# Exploring a minibinder's interface with a glyoxalase superfamily protein

The target is a glyoxalase/bleomycin resistance protein/dioxygenase superfamily protein: MSVQLNHTIVHSRDNRESATFLAHILGLEVGTEWGPFVPVETANGVTLDFATVPAESLTVQHYAFLLSEEEFDVAFAKIRSAKVPYFADPHGRHPGEINHNDGGRGVYFTDPNGHGMEIITRPYGYQEPDAA

The starting design is a 73-residue minibinder: GLRVEEPLGLQVSSDPDITEAEAFAALRERIRERAERFYGAPIEDLTMTADYYRDGDDLWATVEESYTVPERQ

The two are predicted to dock like this:
């Protein structure tokens, strides 16, 4: 058996609200609350356990999700319809843009907790041949 | 105090008949309660605006909110 990430905790101002937001954008299901967690499972079996924490305990993190091109179209349409601010870069210097890094598409947005969310269609490090 | 300003995308309701006035009141109450729980203190000067959209029966809003959190609890 090889090591696999099984689950991770997502710090949340409100666990159900945060889980519902991200699941909506990504086209995932909000699972049944279990203990302090509202879970959202990704297609490769990793569970995001959204847990409500107070302000002094919330640590902002970055979460990136690999989508097909078709899934990206749907997610990005939801981001635009919701008027959620989005950026081509992780630092907010290119608002209202997407990037084409690694021969695919990518975009960043902030969730209700301040987490930097990213959706991409190609893994980091994949490169198309140089067009020049 | 801490000044908080951030746009938020929130699911408001799955009620297809909810009015914008009802949605706004529900959002305002929910944002206050969430903020007071999160910061462990009453908040002050809450203002908000919301832009709504439907996805099926679900009403969603992008909310621009601002409020002040006292320095200590």
């Amino acid at each position: 058996m090889s090591v696999q990430l099984n689950h991770t905790i997502v710090h949340s101002r409100d666990n159900r609200e945060s889980a519902t937001f991200l699941a909506h954008i990504l086209g995932l299901e909000v699972g049944t609350e279990w203990g302090p967690f509202v879970p959202v499972e990704t297609a490769n079996g990793v569970t995001l356990d959204f847990a409500t924490v107070p302000a002094e305990s919330l640590t902002v993190q970055h979460y990136a999700f690999l989508l097909s091109e078709e899934e990206f179209d749907v997610a990005f349409a939801k981001i635009r319809s919701a008027k959620v601010p989005y950026f081509a870069d992780p630092h907010g210097r290119h608002p209202g843009e997407i990037n084409h890094n690694d021969g695919g598409r990518g975009v960043y947005f902030t969730d209700p907790n301040g987490h930097g969310m990213e959706i991409i269609t190609r893994p980091y490090g994949y490169q198309e041949p140089d067009a020049a | 105090g801490l000044r908080v300003e951030e746009p938020l995308g929130l699911q408001v309701s799955s009620d297809p008949d909810i009015t914008e006035a009802e949605a706004f009141a529900a959002l305002r109450e929910r944002i206050r309660e969430r903020a007071e729980r999160f910061y462990g203190a009453p908040i002050e000067d809450l203002t908000m605006t919301a832009d709504y959209y439907r996805d099926g029966d679900d009403l969603w809003a992008t909310v621009e909110e601002s409020y002040t959190v006292p320095e200590r609890q």

The binder's helix lies against target Arg13, Asp14 and Glu17 and the stretch from Pro54 to Leu58. Its strands meet target Glu17, Thr20, His24 and Ser81 to Lys83, while a loop near its N-terminus reaches target Pro85 and Pro112.

Every structure and outcome here reflects a prediction of the interface, not a laboratory measurement. Each candidate is made from, and compared with, the best design so far, called the template.

## G9P

What happens when the binder's loop residue Gly9 becomes proline?

Result: The candidate comes out far ahead in the prediction. Glycine only grazes target Phe21, whereas proline nestles against Phe21, Ala82 and Val84, and binder Leu8 also reaches target Val84. The ring probably covers this hydrophobic patch while stiffening the loop. G9P joins the template.

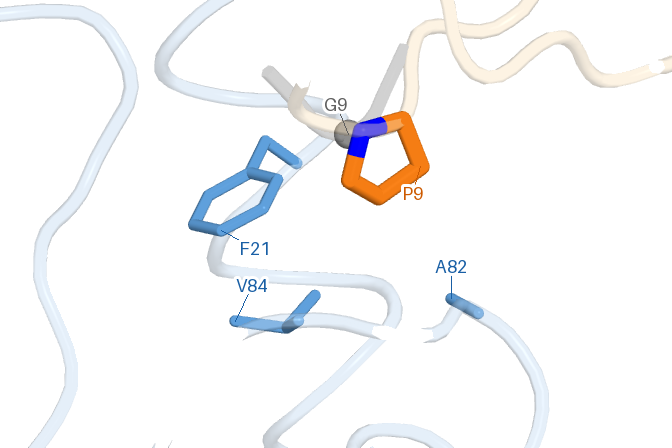
G9P beside target Phe21, Ala82 and Val84, with the old side chain gray, the new one orange and target residues blue. Throughout, dashed lines are the polar contacts of just the one model drawn; a bond that most other predictions lack is treated as absent in the text.

## L8P

How does proline fare in place of the neighboring binder residue, Leu8?

Result: It ranks far worse. Leucine rests against target Val84, Asp111 and Pro112, and with proline the binder has no reliably predicted placement. Lost reach or an altered loop shape may be responsible.

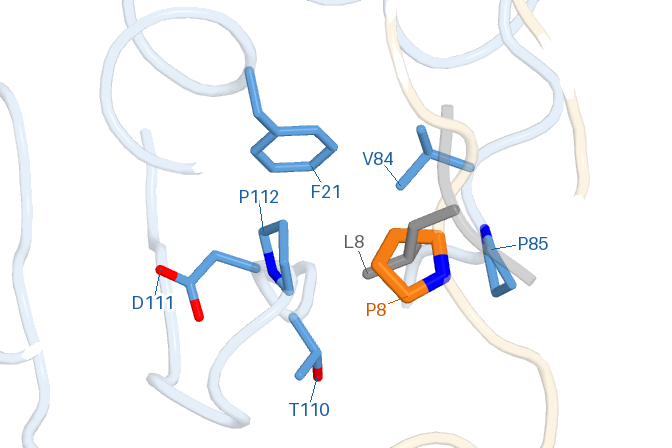
L8P near target Val84, Pro85, Asp111 and Pro112.

## R30K

What follows when Arg30 in the binder's helix becomes lysine?

Result: The predicted effect is negative. Arginine forms a salt bridge with target Glu17, while lysine finds no lasting contact. Both are positively charged, so arginine's longer reach and broad guanidinium group appear to matter.

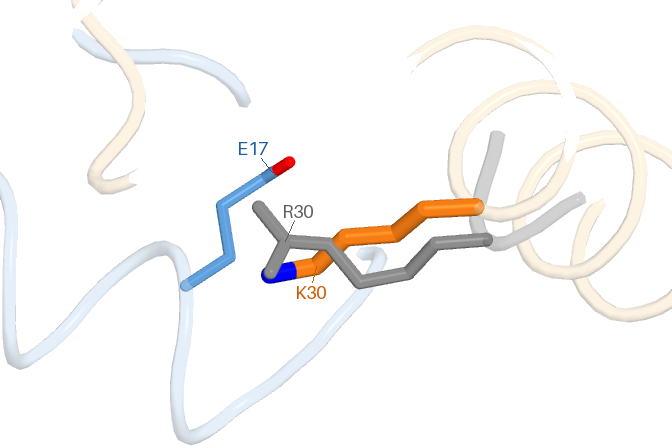
R30K beside target Glu17.

## L2K+L8P

How does the binder fare with lysine at strand position 2 and proline at loop position 8?

Result: The pair is computed to be strongly unfavorable. Position 2 makes no consistent target contact before or after. Pro8 keeps target Pro112 but lacks leucine's contacts with Val84 and Asp111. The outcome resembles that of L8P alone, with no sign that Lys2 makes up for it.

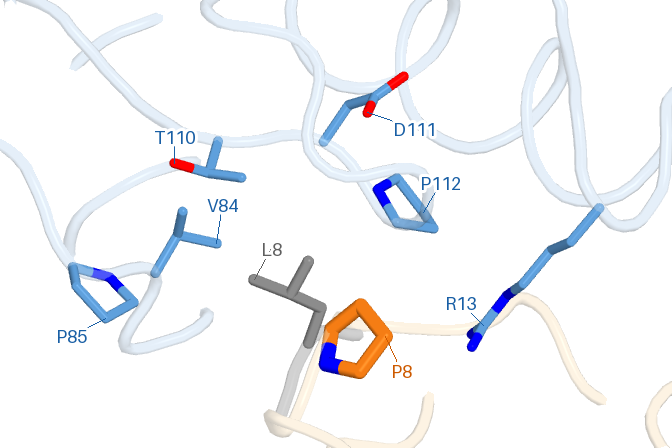
L8P in the L2K+L8P candidate, near target Val84, Asp111 and Pro112.

## S13P

What does proline do at Ser13, in the binder's second strand?

Result: The candidate ranks about the same and is not kept. Neither residue engages the target steadily. Changes elsewhere may offset each other: binder Asp51 gains a salt bridge with target Lys83, for example, while binder Leu8 loses target Val84.

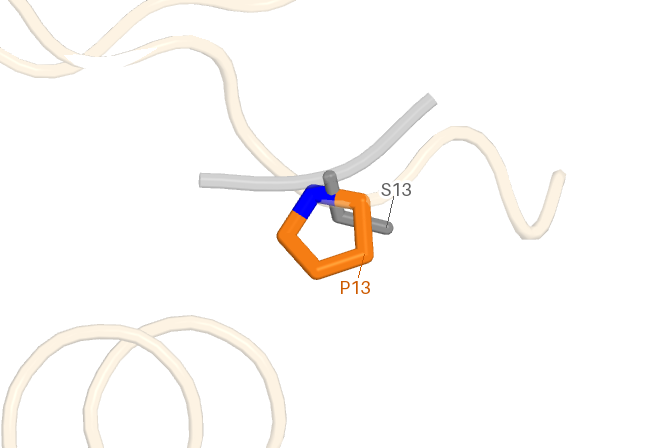
S13P, with no target residue close enough to be drawn.

## F38W

What if Phe38 in the binder's helix becomes tryptophan?

Result: This is expected to hurt greatly. Phenylalanine sits among target Arg13, Pro54, Ala55 and Leu58, and its backbone hydrogen-bonds to that of Ala55. With tryptophan, the binding arrangement becomes uncertain, perhaps because the larger indole does not fit.

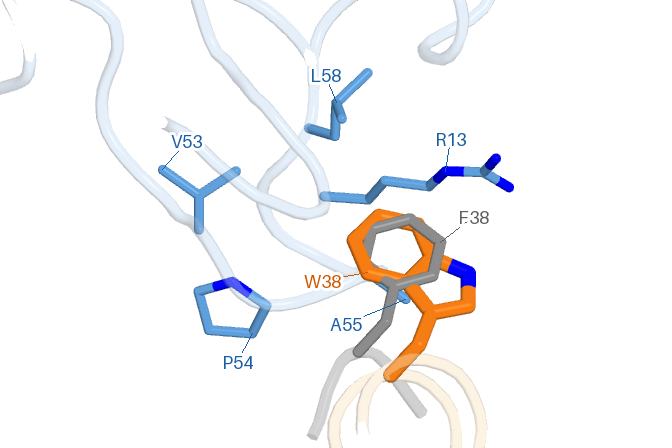
F38W among target Arg13, Pro54, Ala55 and Leu58.

## F38R

How does arginine compare with the binder's Phe38?

Result: It comes out far behind in the prediction. No dependable complex emerges to replace the ring's contacts around target Pro54 and Leu58. A flexible, charged side chain probably suits this largely nonpolar spot poorly, and target Arg13 may repel it.

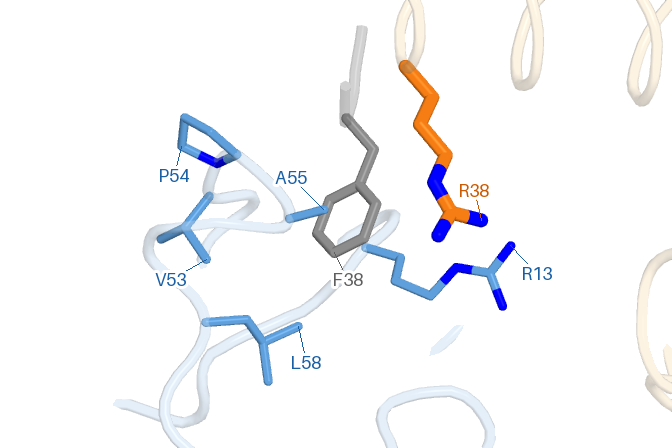
F38R among target Arg13, Pro54, Ala55 and Leu58.

## R34Q

What happens when Arg34 in the binder's helix becomes neutral glutamine?

Result: The predicted effect is strongly negative. Arginine lies against target Arg13 and Asp14 and, despite the like charge of Arg13, forms a salt bridge with Glu17. With glutamine the binder cannot be placed with confidence, suggesting that the bridge outweighs any repulsion.

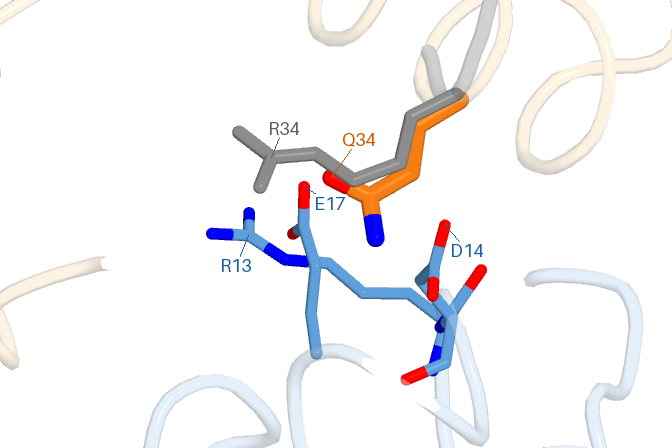
R34Q laid onto the template's pose, beside target Arg13, Asp14 and Glu17.

## R37Y

How does tyrosine fare at Arg37, a turn farther along the binder's helix?

Result: The mutation ranks far worse. Arginine pairs with target Asp14 and touches Thr52, whereas tyrosine leaves the binder's position unresolved. An uncharged ring cannot supply that salt bridge, which may explain the drop.

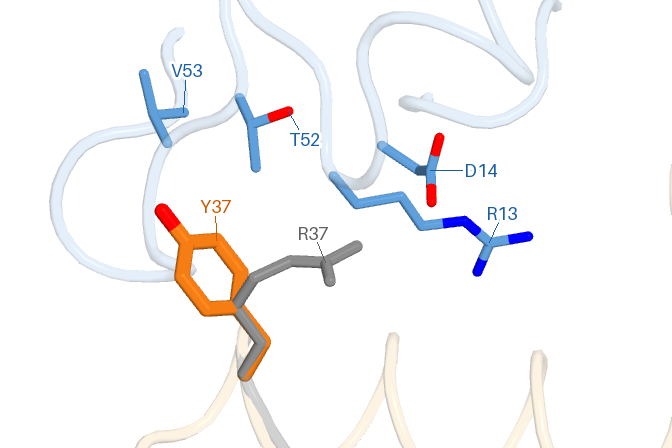
R37Y laid onto the template's pose, near target Arg13, Asp14, Thr52 and Val53.

## L8P+S13P

What comes of prolines at both loop position 8 and strand position 13 of the binder?

Result: Together they are expected to hurt considerably. The binder shifts, and position 8 trades target Val84, Asp111 and Pro112 for Pro85. Binder Pro13 merely brushes target Thr20, where serine had no stable contact, and binder Pro9 loses target Val84. Gains at target Ala82 and Lys83 apparently cannot offset the looser loop packing.

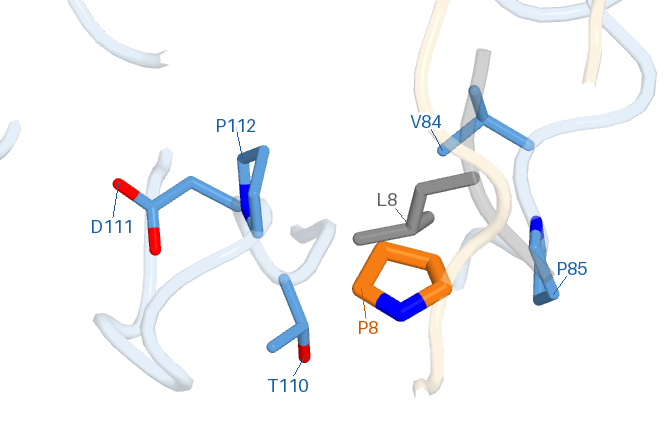
L8P in the L8P+S13P candidate, with the old binder laid onto the new pose near target Val84, Pro85 and Pro112.

## R34E

What if glutamate reverses the charge of binder Arg34?

Result: The reversal is computed to be highly unfavorable. The salt bridge to target Glu17 is no longer possible, and no clear binding mode is predicted. The carboxylate would likely be repelled by target Asp14 and Glu17.

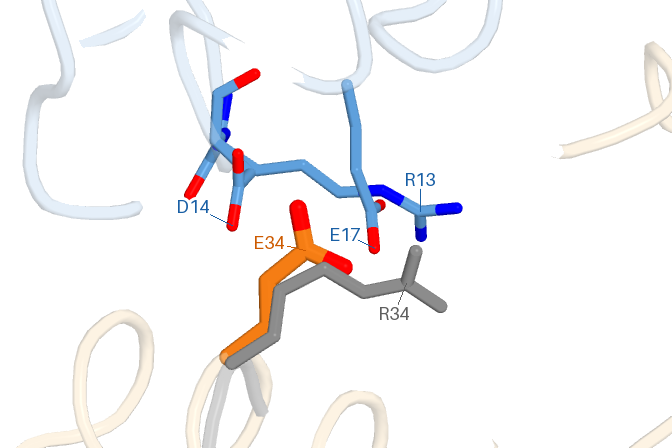
R34E laid onto the template's pose, beside target Arg13, Asp14 and Glu17.

## P9V

How does valine compare with Pro9 in the binder's loop?

Result: Valine comes out behind in the prediction. It touches the same target residues, Phe21, Ala82 and Val84, so those contacts do not explain the difference. Binder Leu8 loses target Val84, hinting that proline helps shape the surrounding loop.

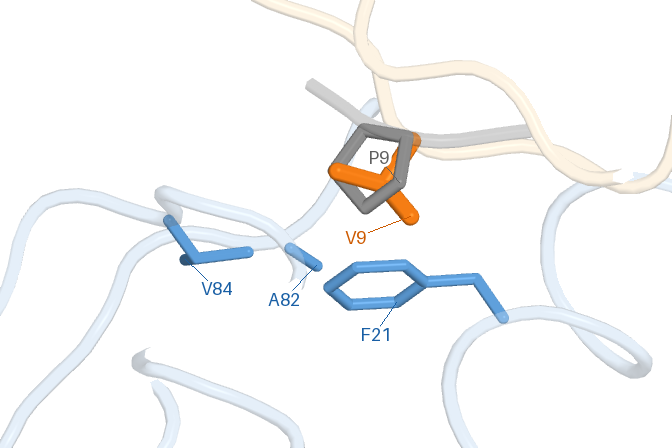
P9V beside target Phe21, Ala82 and Val84.

## L8P+F38W

What happens when the binder takes Pro8 in its loop and Trp38 in its helix?

Result: The combination ranks far worse. In the template, these positions meet the target around Pro112 and Pro54, respectively. As with either mutation alone, the modelled complex is too uncertain to assign new contacts.

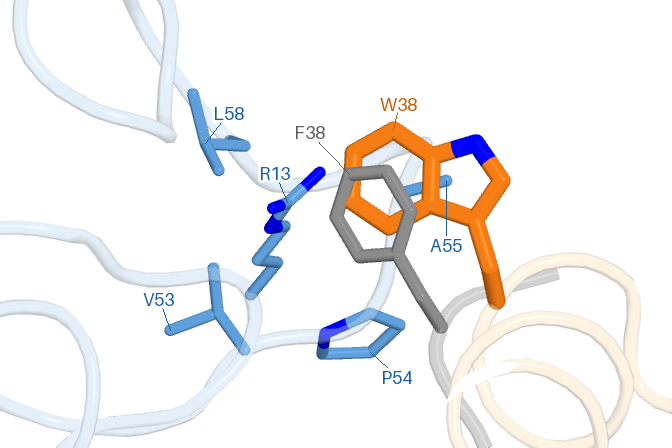
F38W in the L8P+F38W candidate, among target Arg13, Pro54, Ala55 and Leu58.

## R34I

What does hydrophobic isoleucine do in place of binder Arg34?

Result: Its predicted effect is sharply negative. Isoleucine cannot pair with target Glu17, and the binder finds no convincing placement. Polar, acidic and nonpolar replacements all behave alike, pointing to a need for a long, positively charged side chain.

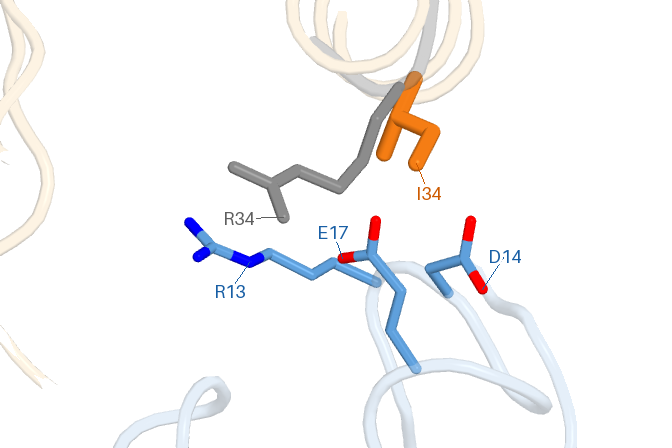
R34I laid onto the template's pose, beside target Arg13, Asp14 and Glu17.

## L8P+S14L

How does the binder fare with Pro8 plus leucine at Ser14, in a separate loop?

Result: The pair comes out ahead in the prediction. The binder shifts, and position 8 keeps target Pro112 while exchanging Val84 and Asp111 for Thr110. Binder Pro7, Leu10 and Gln11 gain target Arg13, Pro112 and Phe21, respectively, while binder Pro9 leaves target Phe21 and Ala82.

Because L8P alone ranks far worse, S14L makes the difference in this pairing. Its contacts do not explain how, since neither serine nor leucine holds onto the target, and S14L is untested alone. Both mutations join the template.

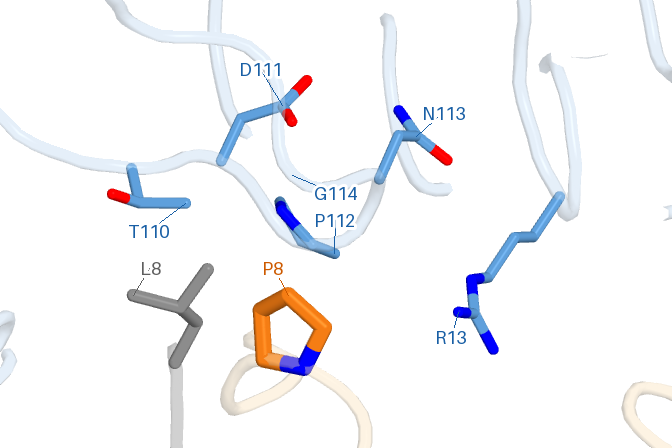
L8P in the L8P+S14L candidate, with the old binder laid onto the new pose near target Thr110, Asp111 and Pro112.

## R34Y+F38R

What follows when the binder's helix takes tyrosine at position 34 and arginine at 38?

Result: This is computed to be very unfavorable. The salt bridge to target Glu17 and the ring beside target Pro54 and Leu58 are both removed, and no trustworthy arrangement remains. F38R is already unfavorable on the previous template, and the share due to R34Y is unknown.

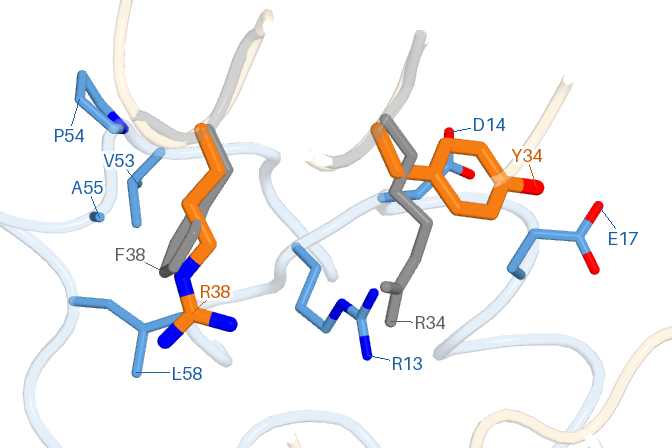
R34Y+F38R near target Arg13, Asp14, Glu17, Pro54 and Leu58.

## Q11W

What if Gln11, in the binder's second strand, becomes tryptophan?

Result: The predicted effect is roughly neutral, so the template stays. Tryptophan retains glutamine's contacts with target Phe21 and Val84, adds Pro112 and hydrogen-bonds to the backbone of Ala82. Binder Tyr53 loses target Ser81, however, so accommodating the bulky ring may cancel its gains.

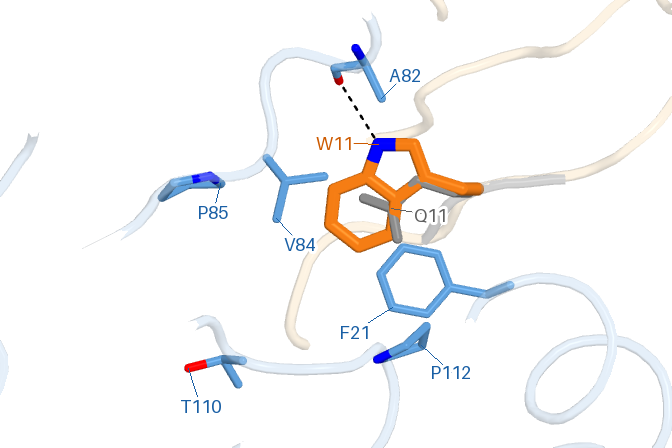
Q11W among target Phe21, Ala82, Val84 and Pro112.

## Q11L

How does leucine fare in place of binder Gln11?

Result: It is expected to help. Leucine keeps target Phe21 and Val84 and also reaches Ile25 and Ala82, plausibly fitting this hydrophobic patch better than a polar amide or a broad indole. Elsewhere, binder Arg34 trades the like-charged target Arg13 for Asp14, and binder Phe38 gains target Val53. Q11L joins the template.

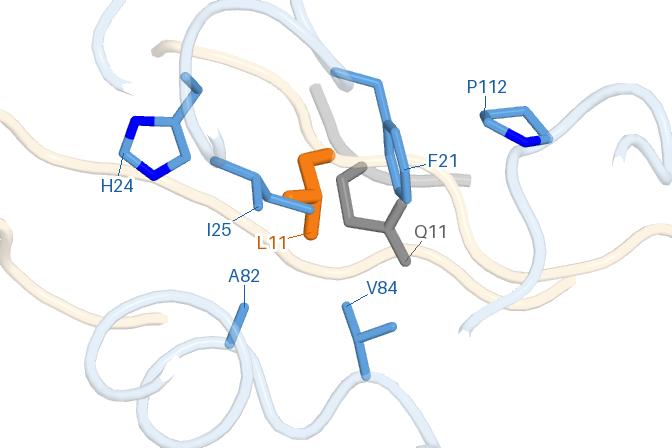
Q11L among target Phe21, Ile25, Ala82 and Val84.

## F38A

What happens when binder Phe38 becomes alanine?

Result: The candidate ranks worse and is not kept. The backbone hydrogen bond with target Ala55 survives, but the ring's packing against Arg13, Val53, Pro54, Ala55 and Leu58 disappears. Alanine seems small enough to be accommodated, yet too small to fill the space.

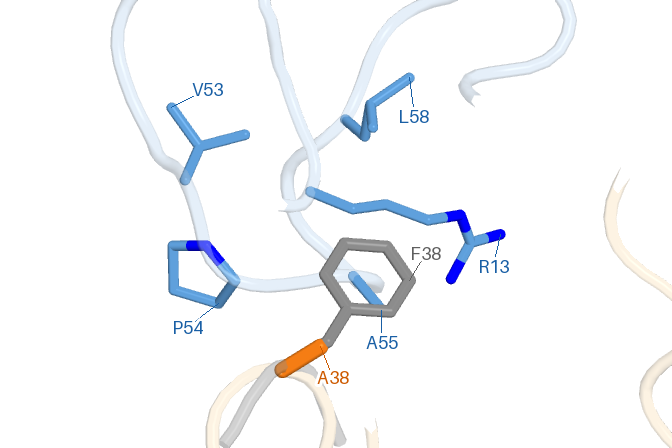
F38A among target Arg13, Val53, Pro54, Ala55 and Leu58.

## The final design: L8P+G9P+Q11L+S14L

The best design overall ranks far better than the start and has a confidently predicted interface: GLRVEEPPPLLVSLDPDITEAEAFAALRERIRERAERFYGAPIEDLTMTADYYRDGDDLWATVEESYTVPERQ

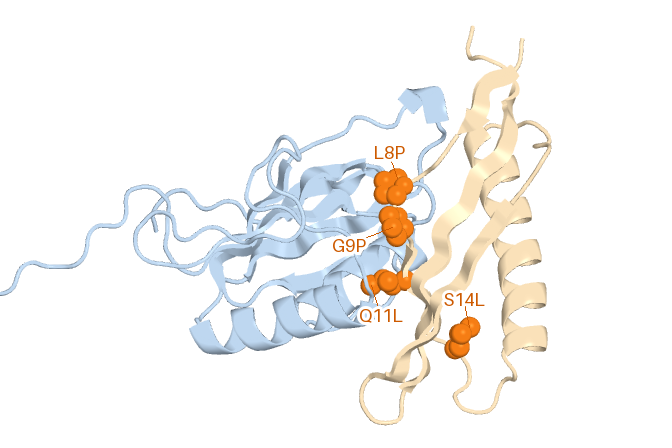
The final complex, with the target pale blue, the binder pale orange and side chains that differ from the start as orange spheres.

## What does this target want from a binder?

Along the binder's helix, the predictions favor arginines at positions 30 and 34 facing target Glu17, and at 37 facing target Asp14. They disfavor removing the charge at 34 or 37, and even lysine falls short at 30. Position 38 does best with phenylalanine, which appears to have the size and nonpolar surface to fit among target Arg13, Pro54 and Leu58. Tryptophan, arginine and alanine are all disfavored there.

The target's patch around Phe21, Ala82 and Val84 is predicted to prefer a compact nonpolar side chain, supplied first by binder Pro9 and, after the shift, by Leu11. Extra bulk at position 11 brings no computed gain. In the final model, binder Asp51, Tyr53, Asp55, Trp60 and Thr62 border this patch through salt bridges, hydrogen bonds and aromatic packing, though no mutation tests them.

Binder Pro8 covers target Thr110 to Pro112, but among these candidates it is favored only alongside Leu14. The predictions therefore support keeping that pair together and avoiding L8P on its own.